Designing a minibinder for a DUF1018 domain-containing protein

The binder covers a mostly helical surface of a DUF1018 domain-containing protein from Cytophagales, where aromatic and aliphatic side chains lie among charged ones. Every structure and binding outcome here is computed, and none is measured.

The target sequence: MANTDQVKAIYTLLGKFGLRDEKESLVRYFTNKRTESTREMKPNEAAALIGHLKSMDVTDTGSTKMRNKILSMAHEMGWSSSAKASEDKLKKKIDMEHVNNWCVSRSYLHKPLDEYTYNELPKLVTQFEEVYKSHLKKI

The starting binder, 67 residues in three helices: QSARKRRLIRELRRAARRLLRRFGDDPEVGFFVRFVRRQLRRLARGEMTAQMIAAVISLIRDFLRNN

Predicted complex (target, then binder):
Amino acid sequence: MANTDQVKAIYTLLGKFGLRDEKESLVRYFTNKRTESTREMKPNEAAALIGHLKSMDVTDTGSTKMRNKILSMAHEMGWSSSAKASEDKLKKKIDMEHVNNWCVSRSYLHKPLDEYTYNELPKLVTQFEEVYKSHLKKI
Amino acid sequence: QSARKRRLIRELRRAARRLLRRFGDDPEVGFFVRFVRRQLRRLARGEMTAQMIAAVISLIRDFLRNN
Repeated sequence: MANTDQVKAIYTLLGKFGLRDEKESLVRYFTNKRTESTREMKPNEAAALIGHLKSMDVTDTGSTKMRNKILSMAHEMGWSSSAKASEDKLKKKIDMEHVNNWCVSRSYLHKPLDEYTYNELPKLVTQFEEVYKSHLKKI
Repeated sequence: QSARKRRLIRELRRAARRLLRRFGDDPEVGFFVRFVRRQLRRLARGEMTAQMIAAVISLIRDFLRNN
């Protein structure tokens, strides 16, 4: 069964994501409905839950960085909305409609930015970098 | 931060809708459907951080890949 270090890791990671009160549901999911007890998890099931929680942390951070890079380039190219009342916002807002229209019509998977997964984002970044470089040449 | 959280809220709603349409009445996975509905209620009450939202999205997507 799962060892003490695995059990501690599960509780720590669930706490980090605010999911401590959902432990039973997640244990049930990762044990194929066999148990809701962390102590009754097999070592490989506990490792799978731990690995998924850790990968979510890395994947979320990586995806955010890649999306922000695209958005920063879009902002520099003037893809900003005239946020009137929201002008208040101290900064011009990125025109997400323009960004998403480009992602749907021109990007390699033809879907909105927020639907790109961690594994799909690197190529999108590269593709958008070519758009950005082309923009810079015209200045 | 608020732009990231708004994006994550949209993603969560989309992923949850997809799951509920396919599995909302499936007794074999009722426990996970209830988990998702609890998160939607927390979301409606403003009780989720961006980090928590991102984690729930990842779990729903994992579920959809494996079922």

The binder's second helix lies along target E22, S25, L26 and Y29, with the preceding loop near target K33. Its third helix meets target F17, Y29, H52 and M56, and its first reaches target D60, R67 and D114. Mutations always refer to the binder. Each variant is built on, and compared with, the incumbent, meaning the best design so far.

Where does R10Q+F31W land relative to the incumbent? Far below it in predicted binding, with no reliable placement on the target. In the starting design, R10 on the first helix pairs with target D114, and F31 on the second rests against target S25, R28, Y29 and K33. Glutamine gives up the charge and tryptophan may crowd the ring's site, so either could be responsible.

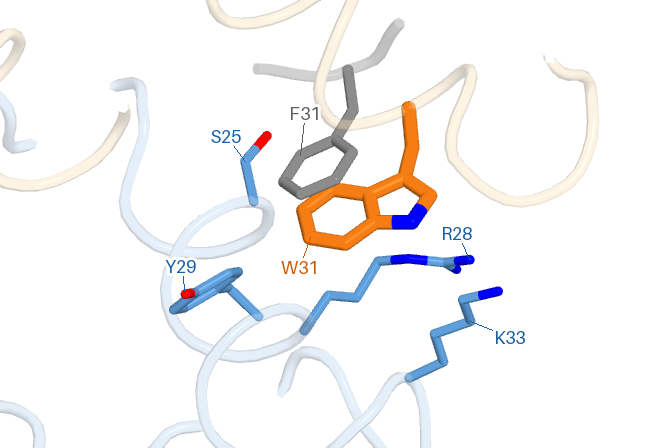
F31W beside target S25, R28, Y29 and K33, with the old side chain gray, the new one orange and target residues blue. These views use one predicted model apiece and draw its polar contacts as dashes; the text counts only contacts that most of the models share.

Is F32R+Q39E predicted to outperform the incumbent? No, it falls far short, and no dependable complex emerges. Both positions are on the second helix, where F32 lies against target Y29 and Q39 hydrogen-bonds to target E22. Arginine removes an aromatic contact, while glutamate would put one acid beside another.

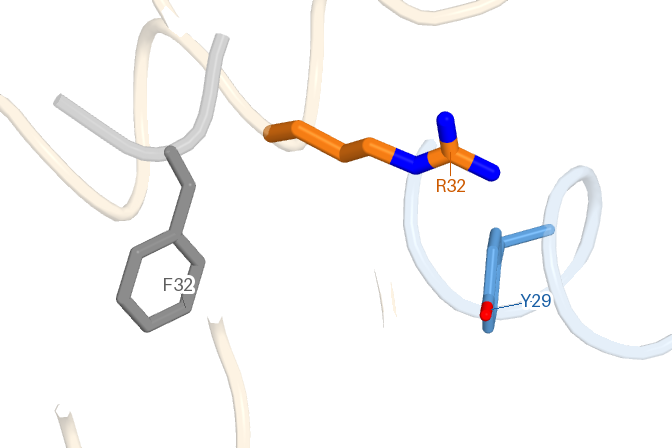
F32R with target Y29.

Is R4E+E28K an upgrade or a downgrade? A large predicted downgrade. On the first helix, position 4 trades its salt bridge with target D60 for one with target R67, and its backbone bonds to target D114. In the loop, K28 keeps the backbone hydrogen bond to target K33 but loses the salt bridge. The new pairing apparently cannot make up for those surrendered.

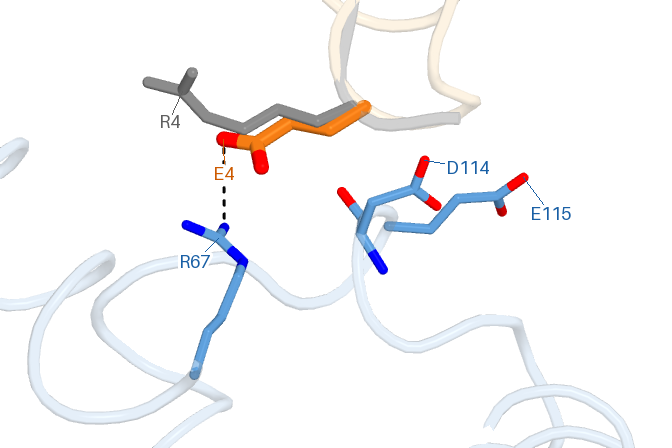
R4E near target R67, D114 and E115, with the old binder laid onto the new pose.

With E28W+F31M, is predicted binding tightened or loosened? Greatly loosened, and the binder's position becomes uncertain. Tryptophan cannot reproduce the salt bridge from E28 to target K33, and flexible methionine lacks the flat face that F31 offers target R28 and Y29. Both changes plausibly weaken the same end of the interface.

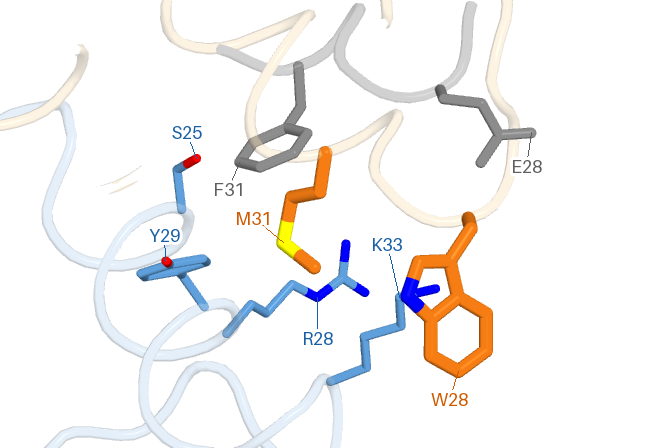
E28W+F31M with target S25, R28, Y29 and K33.

Where does A55E+R61N fall against the incumbent? Far below it, with no convincing modelled complex. On the third helix, A55 sits against target F17 and M56, whereas R61 has no lasting target contact. A larger, charged side chain in that greasy spot is the likelier culprit, though it is not tested alone.

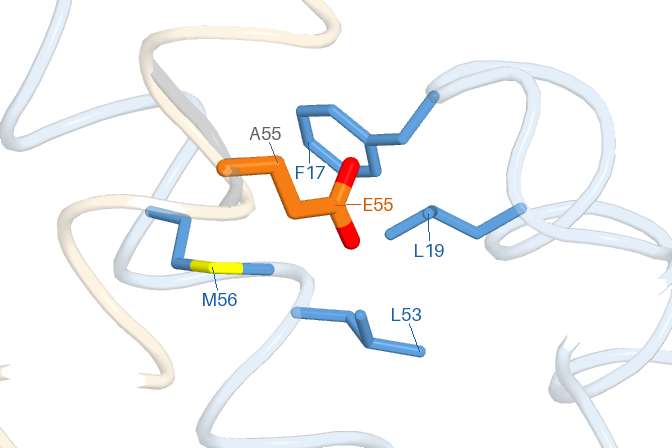
A55E near target F17, L19, L53 and M56, with the variant laid onto the earlier design's pose.

Does E28D+Q51R outperform the incumbent? Yes, it is predicted to bind better, and it becomes the new incumbent. On the third helix, R51 keeps the glutamine's contact with target F17, extends along target K16 and forms a salt bridge with target D60. Arginine's long stem and charged tip may suit this mixed surface. The gain comes even though the shorter D28 only grazes target K33, binder R10 loses target D114, and binder R4 moves close to the like-charged target R67.

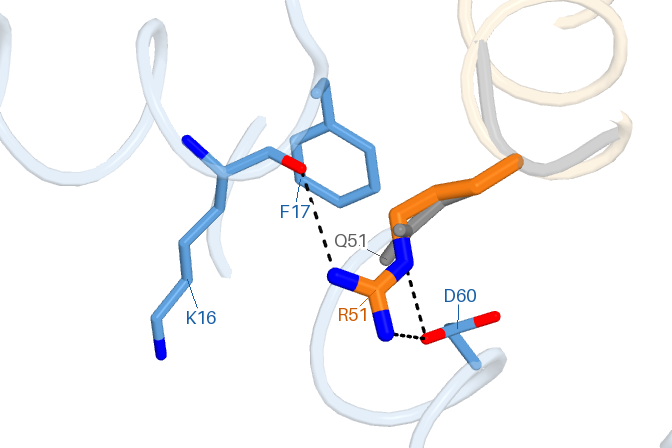
Q51R with target K16, F17 and D60, with the old binder laid onto the new pose.

Is F31Y+Q39R a step up or a step down? Neither; it is a sideways move in predicted binding and is not kept. Y31 touches the same target residues as phenylalanine, so the extra hydroxyl seems tolerated. R39 replaces a hydrogen bond to target E22 with salt bridges to target D21 and E22, and bonds to the backbone of target G18. These exposed pairings may gain little over contact with water.

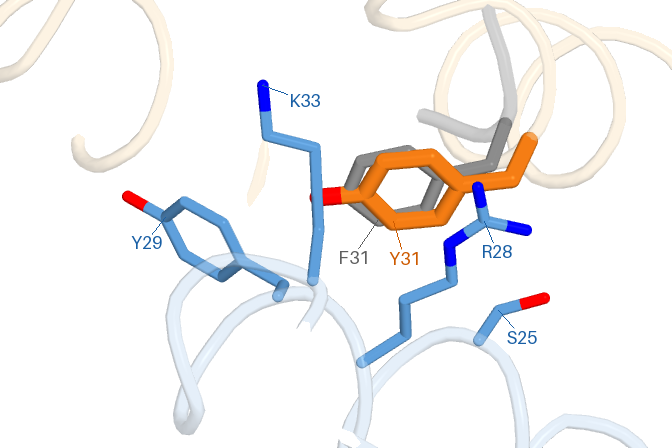
F31Y with target S25, R28, Y29 and K33.

Does F35L+D62H tighten or loosen binding? It tightens it, by the look of the prediction, and both mutations join the incumbent. On the second helix, L35 covers target E22, S25 and L26 as phenylalanine did. On the third, H62 preserves the aspartate's hydrogen bonds to target Y29 and its contact with target H52, and now also nestles against target Y29 and F30. A polar ring plausibly suits this aromatic cluster, although leucine may share the credit. Binder R42 meanwhile exchanges its salt bridge with target D21 for a bond to the backbone of target G18.

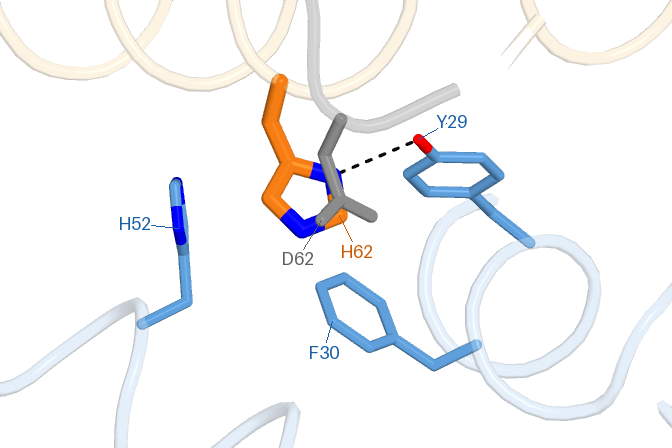
D62H among target Y29, F30 and H52.

Where does V56I+L59F land? On par with the incumbent in predicted binding, so it is set aside. Both positions are on the third helix. I56 settles against target L19, which valine scarcely reaches. F59 extends leucine's contact with target L26 to target L19, F30, L49, H52, L53 and M56. The hydrophobic patch seems to have room for a ring, but the contacts do not explain why filling it brings no gain.

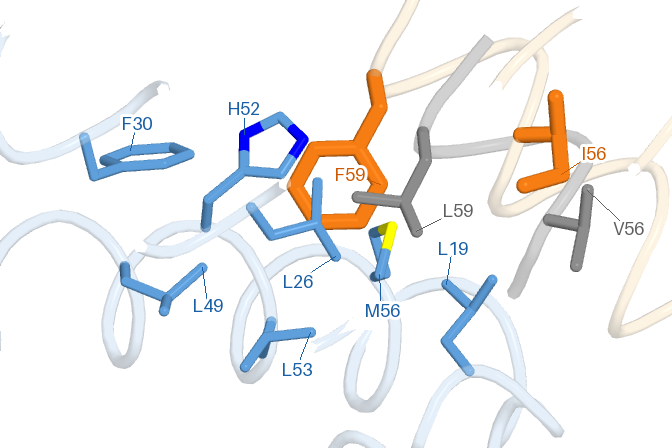
V56I+L59F with target L19, L26, F30, L49, H52, L53 and M56.

Is R7Y+L35K expected to beat the incumbent? No, it does far worse and yields no trustworthy pose. On the first helix, R7 lies against target D114 and bonds to its backbone, despite the nearby positive target R67. Tyrosine may lose that hold, while lysine would put a charge where L35 covers target L26.

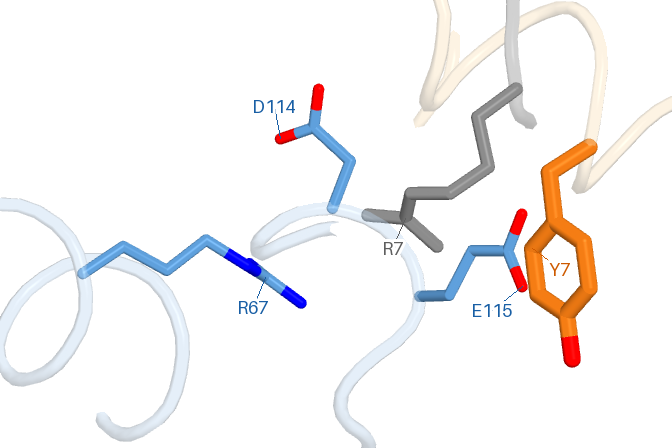
R7Y near target R67, D114 and E115.

Is F31W+S58R an upgrade or a downgrade? A steep downgrade in the model. W31 retains target S25 and Y29 but loses target R28 and K33. On the third helix, R58 still touches target M56, but hydrogen-bonds to target S55 in place of target H52. Binder F32 and the backbone of H62 also let go of target Y29, suggesting that added bulk disturbs the neighboring fit.

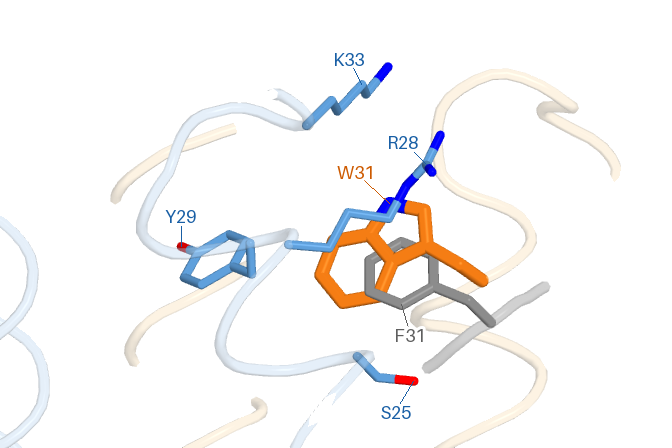
F31W with target S25, R28, Y29 and K33.

With R42Q+S58N, does predicted binding tighten or loosen? It loosens sharply. On the second helix, Q42 loses arginine's bond to the backbone of target G18 and finds no regular partner. N58 keeps serine's contacts with target H52 and M56, yet target Y29 loses its contact with binder F32 and its bonds to the backbones of binder H62 and F63. Either a lost tether or the larger residue at 58 could unseat the helices.

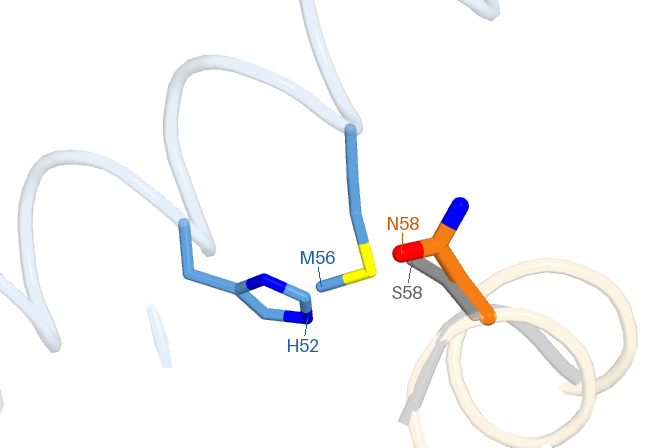
S58N with target H52 and M56.

How does Q39T+F63I place against the incumbent? Far below it, and the predicted binding mode is unreliable. Threonine is probably too short to replace the bond from Q39 to target E22. Isoleucine removes the third-helix ring that lies against target Y29. Both newcomers also branch close to the backbone, which helices tend to disfavor.

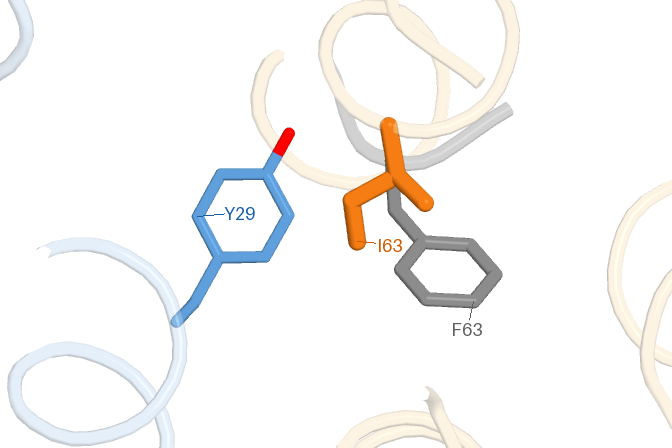
F63I beside target Y29.

Is it fair to expect F32W+L59N to outperform the incumbent? No, it underperforms badly, with no well-defined complex. Tryptophan enlarges the ring that meets target Y29, and asparagine puts a polar amide where L59 meets target L26. Since phenylalanine at 59 appears tolerated, lost hydrophobicity is a reasonable suspect, though crowding at 32 may contribute.

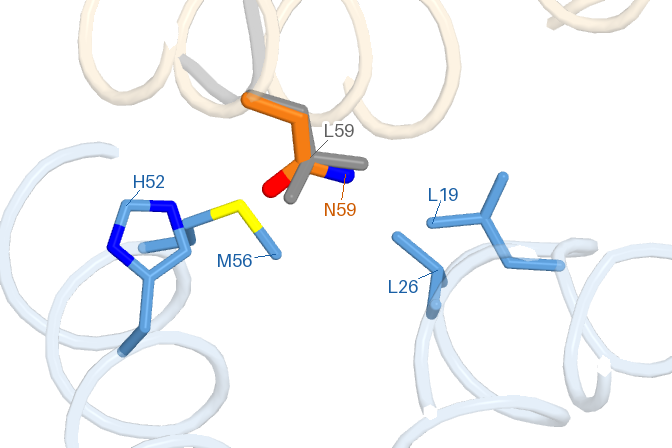
L59N near target L19, L26, H52 and M56, with the variant laid onto the earlier design's pose.

Is R38Q+F63Y a gain or a loss? A predicted loss, though not a severe one. On the second helix, R38 forms a salt bridge with target E22 and a hydrogen bond to target S25, while Q38 manages only a hydrogen bond to target E22. Y63 still lies against target Y29, but its backbone bond to that residue disappears. The weaker polar contacts at either site could account for the drop.

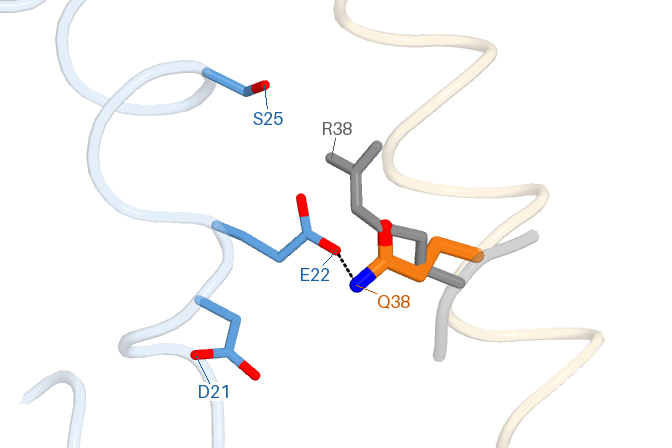
R38Q with target D21, E22 and S25.

Does F31W+L35H tighten or loosen predicted binding? It loosens it greatly, and the binder shifts. W31 touches only target Y29 and K33, while H35 merely brushes target S25, leaving target E22 and L26. Binder R38 and Q39 lose their bonds to target E22, and R38 also releases target S25. Salt bridges from binder R10 to target D114 and from binder R42 to target E22 appear, but seemingly cannot replace the second helix's close fit.

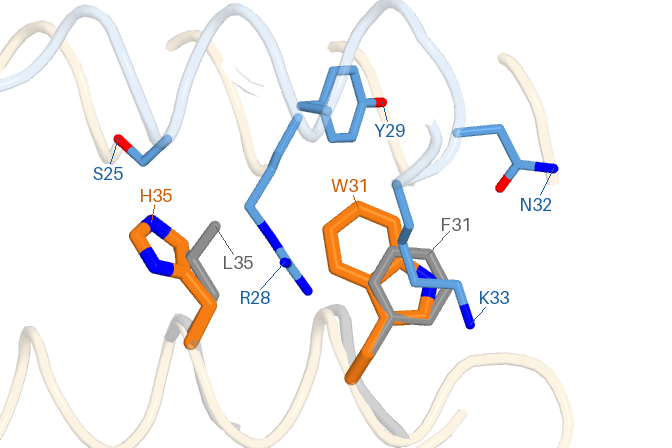
F31W+L35H near target S25, R28, Y29, N32 and K33, with the old binder laid onto the new pose.

The best design overall carries E28D+F35L+Q51R+D62H and is predicted to bind better than the start, with a confidently modelled interface. In this model, binder D28 does form a salt bridge with target K33. Binder R51 still lies along target K16 and F17 but lacks the bridge to target D60, so that pairing may be dispensable.

Its sequence: QSARKRRLIRELRRAARRLLRRFGDDPDVGFFVRLVRRQLRRLARGEMTARMIAAVISLIRHFLRNN

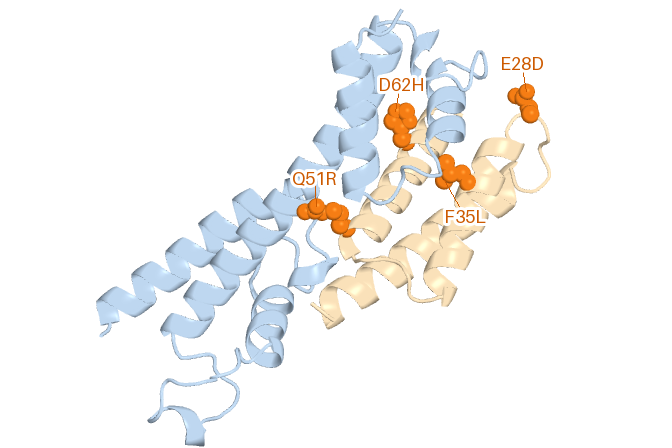
The whole final complex, with the target pale blue, the binder pale orange and side chains that differ from the start as orange spheres.

What does this target want from a binder? Because mutations come in pairs, preferences at single positions remain inferences. The predictions favor surrounding target Y29 with binder rings: phenylalanine or tyrosine at 31, phenylalanine at 32 and 63, and histidine at 62. They favor hydrophobic side chains at 35 and 59 over target L26, and small residues, A55 and S58, against target M56. Around this core, they favor an acid at 28 for target K33, arginine at 38 and glutamine or arginine at 39 for target E22, and arginine at 42 and 51 near target G18 and F17. Arginines at 4 and 7 remain to meet target D60 and D114.

The predictions argue against tryptophan at 31 or 32, polar or charged residues at 35, 55 or 59, enlarging 58, and placing like charges at 28 or 39 opposite their target partners. They also suggest that extra contacts alone are not enough, and that changes do best when they preserve the fit around target Y29 and L26.